The surface this nanobody covers is a largely hydrophobic patch of helices, edged by loops and charged residues, on a bacterial transposase (the sequence may represent just one domain). Every structure and binding effect described here is computed rather than measured.

Target: MILPSKHLREDRALITIGAEVLQLLREPKTVSRLWSETKRRRDTATPITYDWFVLALDLLFAMGLIAFERGKVQKTRSAT

Starting binder: EVQLVESGGGLVQAGGSLRLSCVASGILSDDHILAWYRQPPGNERDWVATISGDATLYADSVKGRFTVSRDNAKNTLYLQMNSLEPEDTATYYCWDLNRDIWGQGTLVTVSS

Folding the sequences together gives this model.
């Protein structure tokens, strides 16, 4: 998926969400587990939608930082 | 057409420091995702660091040693590399993800 608009807030938000996702990937996890954990971590002050979470995953994939294998998301060598 | 040019590479001893620069020939937008990658000899290109606005992200192998930054007035992206080790030897590239353009690279060699 092509990254969304060139708007600064959107790109910075995606990088921040992406960083949180990478921190959660100490081991391979399903998308649904990652979503639940990401949502819980972001609690009340700055909630995110599933759409933004998916865009953040697309960003990480485009950067070569995650891979999808056997139904789970994991960090690539590049991210470690 | 925007071009990216890296500079600042060279030969340095282990434990040393280098500062790489990536100068854009046009405006370097704050809303762009800019990144440093490196390609060790005989290996694939690996991600090093990313910056967008004031948000930064680092590969685990460089966290705490490398710092990415930018100077919008000079259309320049920087990578400050401290505590260099031989495994940091690589050609370093900057990338503007939004434009999908790469620089030609600058070689960093860290000797023991």
């Amino acid at each position: 998926m092509i990254l969304p608009s060139k708007h600064l807030r959107e790109d910075r938000a995606l990088i921040t969400i992406g960083a949180e996702v990478l921190q959660l990937l100490r081991e391979p996890k399903t998308v649904s587990r990652l979503w639940s954990e990401t949502k819980r971590r972001r609690d009340t002050a700055t909630p995110i939608t599933y759409d933004w979470f998916v865009l953040a995953l697309d960003l990480l994939f485009a950067m070569g930082l995650i891979a999808f294998e056997r139904g789970k998301v994991q960090k690539t060598r590049s991210a470690t | 057409e925007v071009q990216l040019v890296e500079s600042g590479g060279g030969l340095v001893q282990a434990g040393g420091s280098l500062r790489l620069s990536c100068v854009a020939s046009g405006i370097l937008s704050d809303d762009h995702i800019l990144a440093w990658y490196r390609q060790p000899p005989g290996n694939e290109r690996d991600w090093v660091a990313t910056i967008s606005g004031d948000a930064t992200l680092y590969a685990d192998s460089v966290k705490g040693r490398f710092t990415v930054s930018r100077d919008n007035a000079k259309n320049t992206l920087y990578l400050q590399m401290n505590s260099l080790e031989p495994e940091d030897t690589a050609t370093y590239y900057c990338w503007d993800l939004n434009r999908d353009i790469w620089g030609q690279g600058t070689l960093v060699t860290v000797s023991s």

Numbering is sequential along each chain, not by an antibody scheme. Each candidate alters the running best, initially the starting binder.

## Candidate 1

Problem: True or false: S52Y/A55S is predicted to outperform the running best in binding.

Solution: False, it is predicted to underperform. In CDR2, S52 grazes target D11, R12 and I15, while A55 rests against the latter two. The variant has no reliable pose. Tyrosine may be too bulky here, but neither change is tested alone.

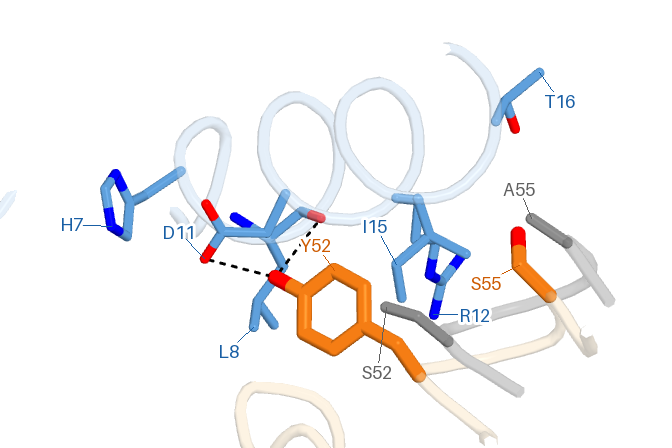
S52Y/A55S near target D11, R12 and I15, with old side chains gray, new ones orange and target residues blue. The close-ups each come from a single predicted structure, whose polar contacts are dashed; the discussion ignores those that don't recur across predictions.

## Candidate 2

Problem: A colleague expects L97Y to weaken binding. Do you agree?

Solution: No, predicted binding is far stronger. In CDR3, leucine touches target L3, whereas tyrosine lies against the helical target residues L59 and A62. Binder Y37, S52 and W95 gain packing with target M63, I15 and A62, respectively, although binder L57 loses target L22. The broad ring plausibly seats the binder better on the helix. L97Y carries forward.

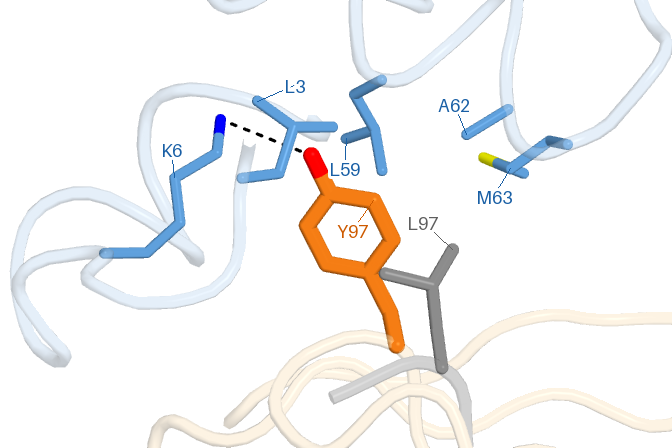
L97Y with target L3, L59 and A62.

## Candidate 3

Problem: Comment on whether H32N/Y97H favors or disfavors binding.

Solution: It strongly disfavors predicted binding, and the binder docks differently. Binder residue 32 trades packing against target L8 for a glancing contact with Q23. Binder residue 97 leaves target L59 and A62 for T16 and a hydrogen bond to E20, apparently a poor exchange.

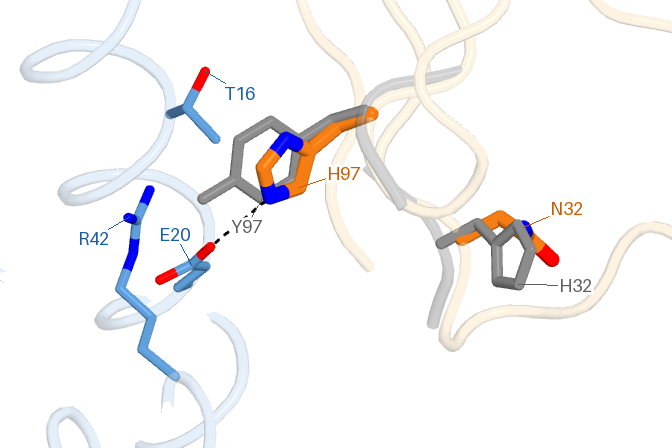
H32N/Y97H near target T16, E20 and R42, with the old binder overlaid on the new pose.

## Candidate 4

Problem: Does the nanobody bind better with D30G/Y97W?

Solution: No, the prediction is far worse. Binder W97 keeps target L59 but loses A62, and G30 gives up a faint contact with target R12. The larger ring may fit poorly, or glycine may loosen CDR1.

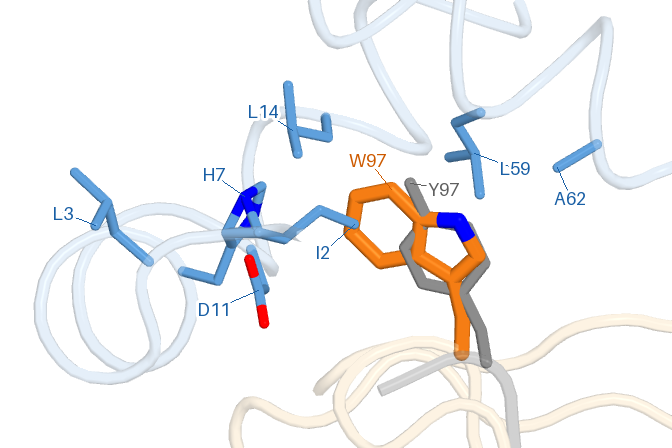
Y97W beside target L14, L59 and A62.

## Candidate 5

Problem: I need a binder at least as good as the running best. Does I33M clear that bar?

Solution: No, it is predicted to fall far short. Both side chains touch target D11, I15 and L59 from CDR1. Despite gains elsewhere, binder Y37 and W95 lose their packing against target M63 and A62, respectively. The longer methionine may nudge these rings out of place.

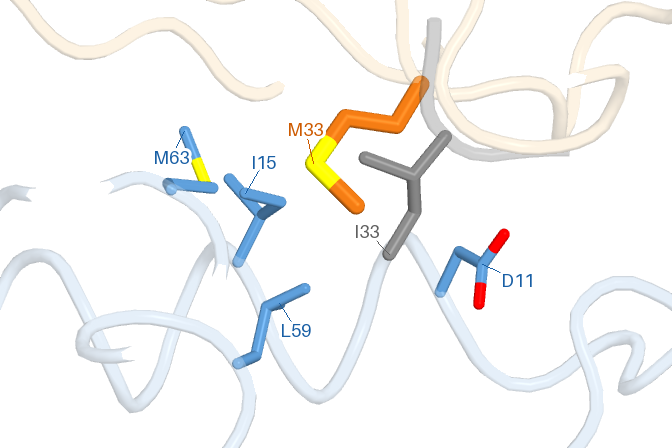
I33M among target D11, I15, L59 and M63.

## Candidate 6

Problem: True or false: W95M/Y97L would beat the running best.

Solution: False, computed binding is much poorer. Binder W95 and Y97 together cover target L59, A62 and M63, and without both rings no dependable pose emerges. Reversing L97Y probably hurts, but the share due to W95M is unknown.

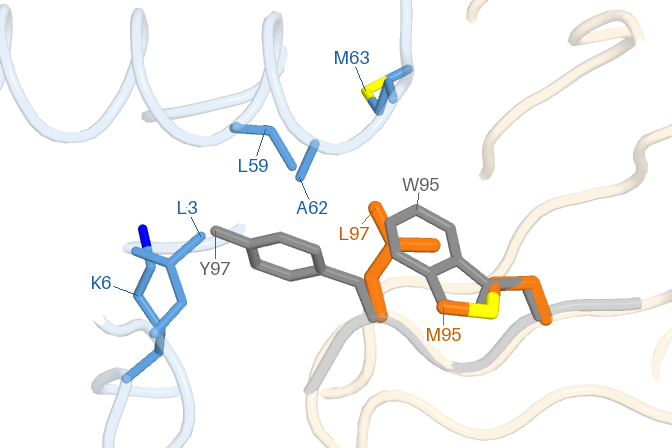
W95M/Y97L laid onto the earlier pose, near target L59, A62 and M63.

## Candidate 7

Problem: My colleague thinks S52A binds more poorly than the running best. Is that so?

Solution: Yes, it is predicted to bind far more poorly. Alanine touches target I15 just as serine does, so the contacts leave this unexplained. The lost hydroxyl may matter.

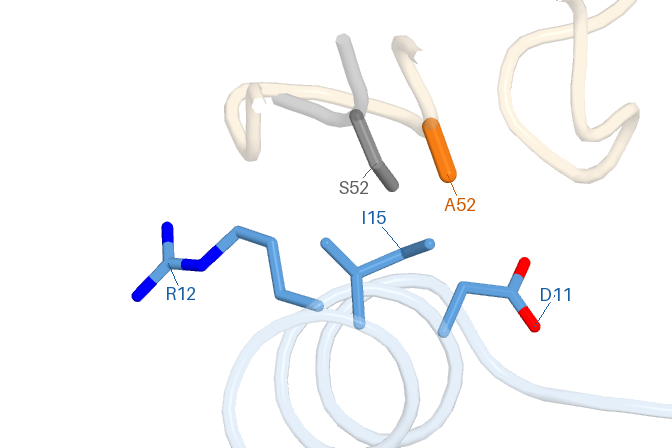
S52A beside target D11, R12 and I15.

## Candidate 8

Problem: Does Y97R/N98H favor or disfavor binding?

Solution: Neither, as predicted binding is about the same. The pose differs, however. Binder R97 leaves target L59 and A62, lies against D11 and T16, and forms a salt bridge with E20, close to the like-charged R42. Binder residue 98 loses its hydrogen bond to target D11. The salt bridge may offset these costs, but the running best stays.

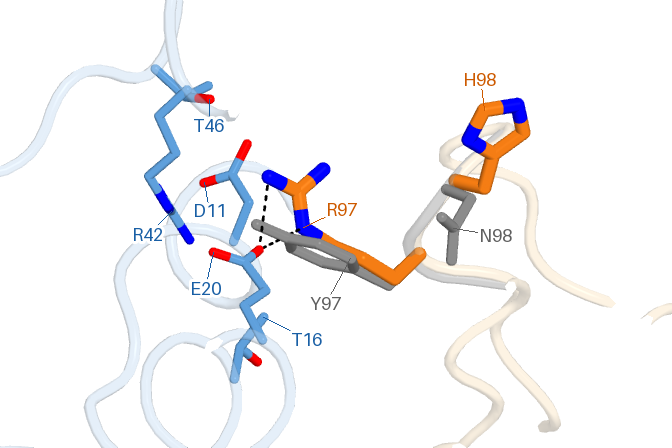
Y97R/N98H near target D11, T16, E20 and R42, with the old binder overlaid on the new pose.

## Candidate 9

Problem: Is binding better with I33V/Y97M?

Solution: No, it is modelled as far worse. The shorter V33 no longer reaches target L59, and M97 misses target A62. Binder Y37 and W95 also lose packing. Coverage of the helix apparently outweighs gains such as a salt bridge from binder D54 to target R12.

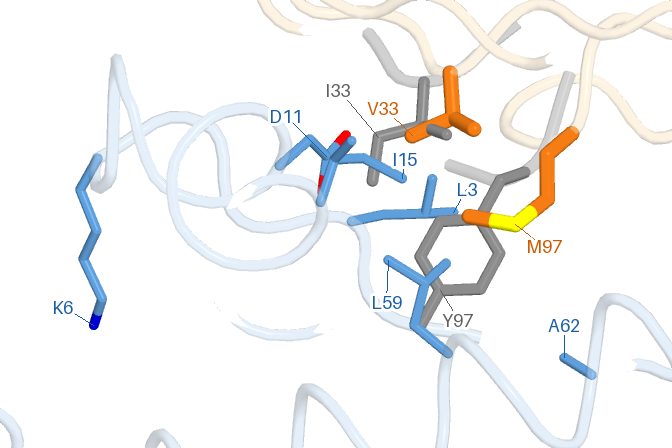
I33V/Y97M with target I15, L59 and A62.

## Candidate 10

Problem: Does S52V at least match the running best?

Solution: No, predicted binding falls well short. Valine adds packing against target D11 and R12 while keeping I15, but binder N98 loses its hydrogen bond to target D11, and binder Y37 and W95 lose packing. A branched, nonpolar group here may unsettle the wider interface.

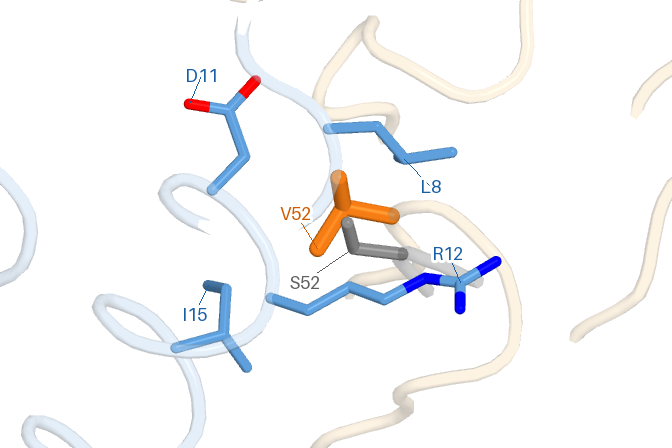
S52V beside target D11, R12 and I15.

## Candidate 11

Problem: True or false: Y97F would outperform the running best.

Solution: False, it is expected to bind less well. Phenylalanine keeps target L59 and A62 and adds L3, yet the packing that binder Y37, S52 and W95 gain with L97Y disappears. Tyrosine's hydroxyl may help position the binder, although no hydrogen bond from it to the target is seen.

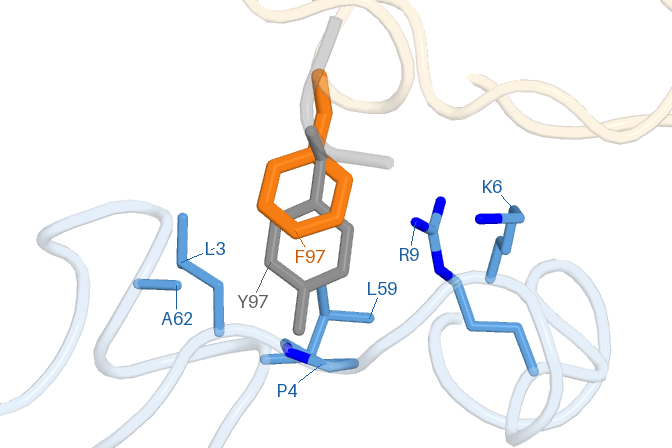
Y97F with target L3, L59 and A62.

## Candidate 12

Problem: A colleague suspects that A59K/N98W weakens binding. What is your opinion?

Solution: It strengthens predicted binding. Where alanine only brushes target S78, K59 hydrogen-bonds to its backbone, and binder D46 gains a hydrogen bond to the same serine. Binder W98 exchanges the hydrogen bond to target D11 for light contact with D11 and L14. Lysine's reach may explain the gain, but neither change is isolated. Both carry forward.

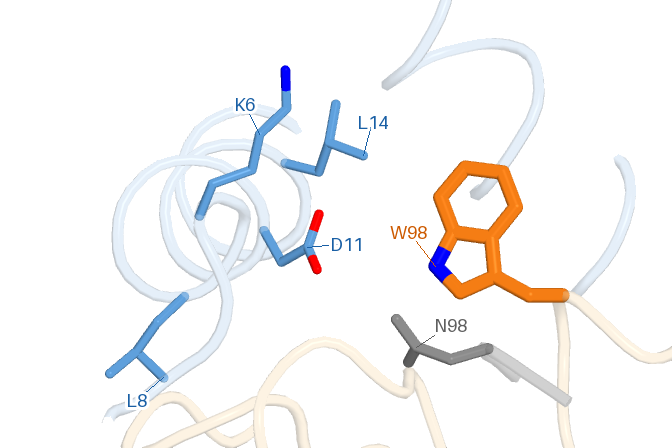
N98W near target D11 and L14.

## Candidate 13

Problem: Comment on how S52D/D54L affects binding.

Solution: It favors predicted binding. Binder D52 keeps target I15, adds A13, and hydrogen-bonds to the backbone of L14 and I15. These begin a helix, where exposed amide groups typically welcome a carboxylate. Binder L54 gives up the salt bridge to target R12 and only skims L8 and E10. The backbone bonds are the likelier benefit, though the changes come together. Both carry forward.

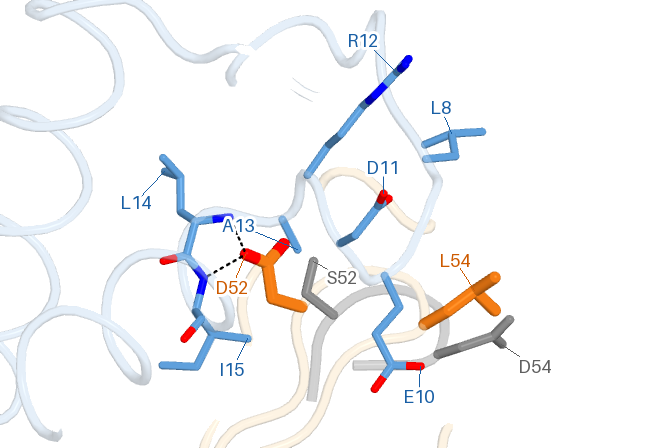
S52D/D54L with target R12, A13, L14 and I15.

## Candidate 14

Problem: Does the nanobody bind better with D31W/Y97A?

Solution: No, computed binding is far worse, and the pose shifts. Binder residue 31 loses a slight touch on target S5, and neither new side chain holds a steady contact. Alanine is presumably too small to span target L59 and A62.

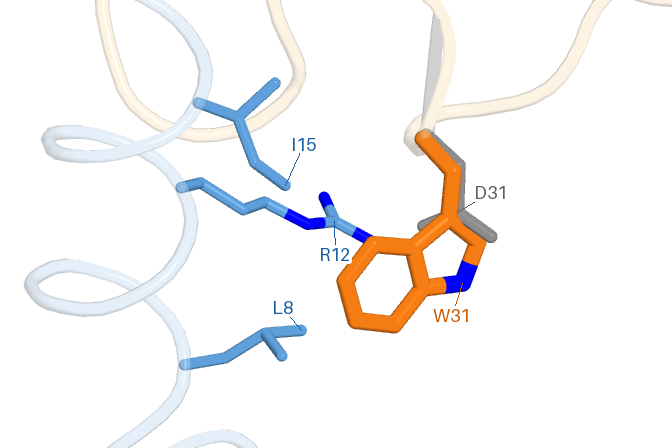
D31W near target L8, R12 and I15, with the old binder overlaid on the new pose.

## Candidate 15

Problem: I need binding no weaker than the running best. Does Y97H qualify?

Solution: No, it is predicted to miss by a wide margin. Histidine retains target L59 but loses A62, suggesting that a smaller, more polar ring covers this hydrophobic spot poorly.

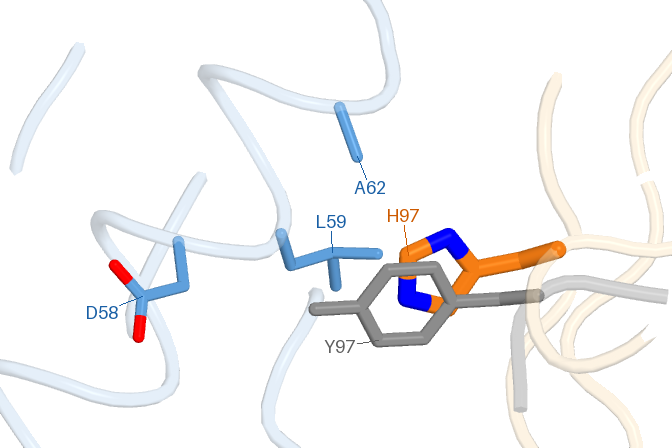
Y97H beside target D58, L59 and A62.

## Candidate 16

Problem: True or false: D30Y/D52S would improve on the running best.

Solution: False, predicted binding is weaker. Binder residue 30 has no lasting contact either way. Binder S52 still touches target I15 but loses A13 and the backbone hydrogen bonds, which supports a role for aspartate here.

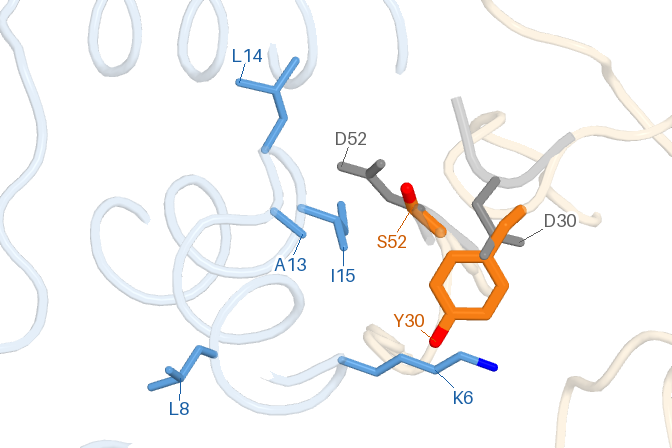
D30Y/D52S with target A13, L14 and I15.

## What the predictions favor

The overall best is candidate 13, carrying S52D/D54L/A59K/L97Y/N98W, and it is predicted to bind far better than the start.

Final binder: EVQLVESGGGLVQAGGSLRLSCVASGILSDDHILAWYRQPPGNERDWVATIDGLATLYKDSVKGRFTVSRDNAKNTLYLQMNSLEPEDTATYYCWDYWRDIWGQGTLVTVSS

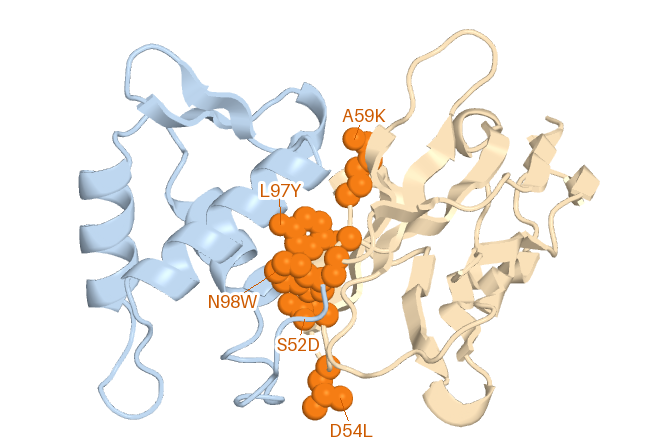
The final complex, with the target pale blue, the binder pale orange and side chains that differ from the start as orange spheres.

The predictions favor aromatic cover over target L59, A62, M63 and L65, supplied by binder Y37, W47, W95 and Y97. In this pose, position 97 does best as tyrosine; arginine, paired with N98H, ties only in a different pose. Binder I33 adds hydrophobic contact with target L14 and L59, as binder L57 does with target I15 and A19.

Around this core, they favor polar side chains that reach the target's backbone: binder D52 at target L14 and I15, and probably binder K59 at target S78. The separate value of binder L54 and W98 is unknown. They argue against methionine at 33, alanine or valine at 52, other rings at 97, and extra contacts gained at the expense of packing against target A62 and M63.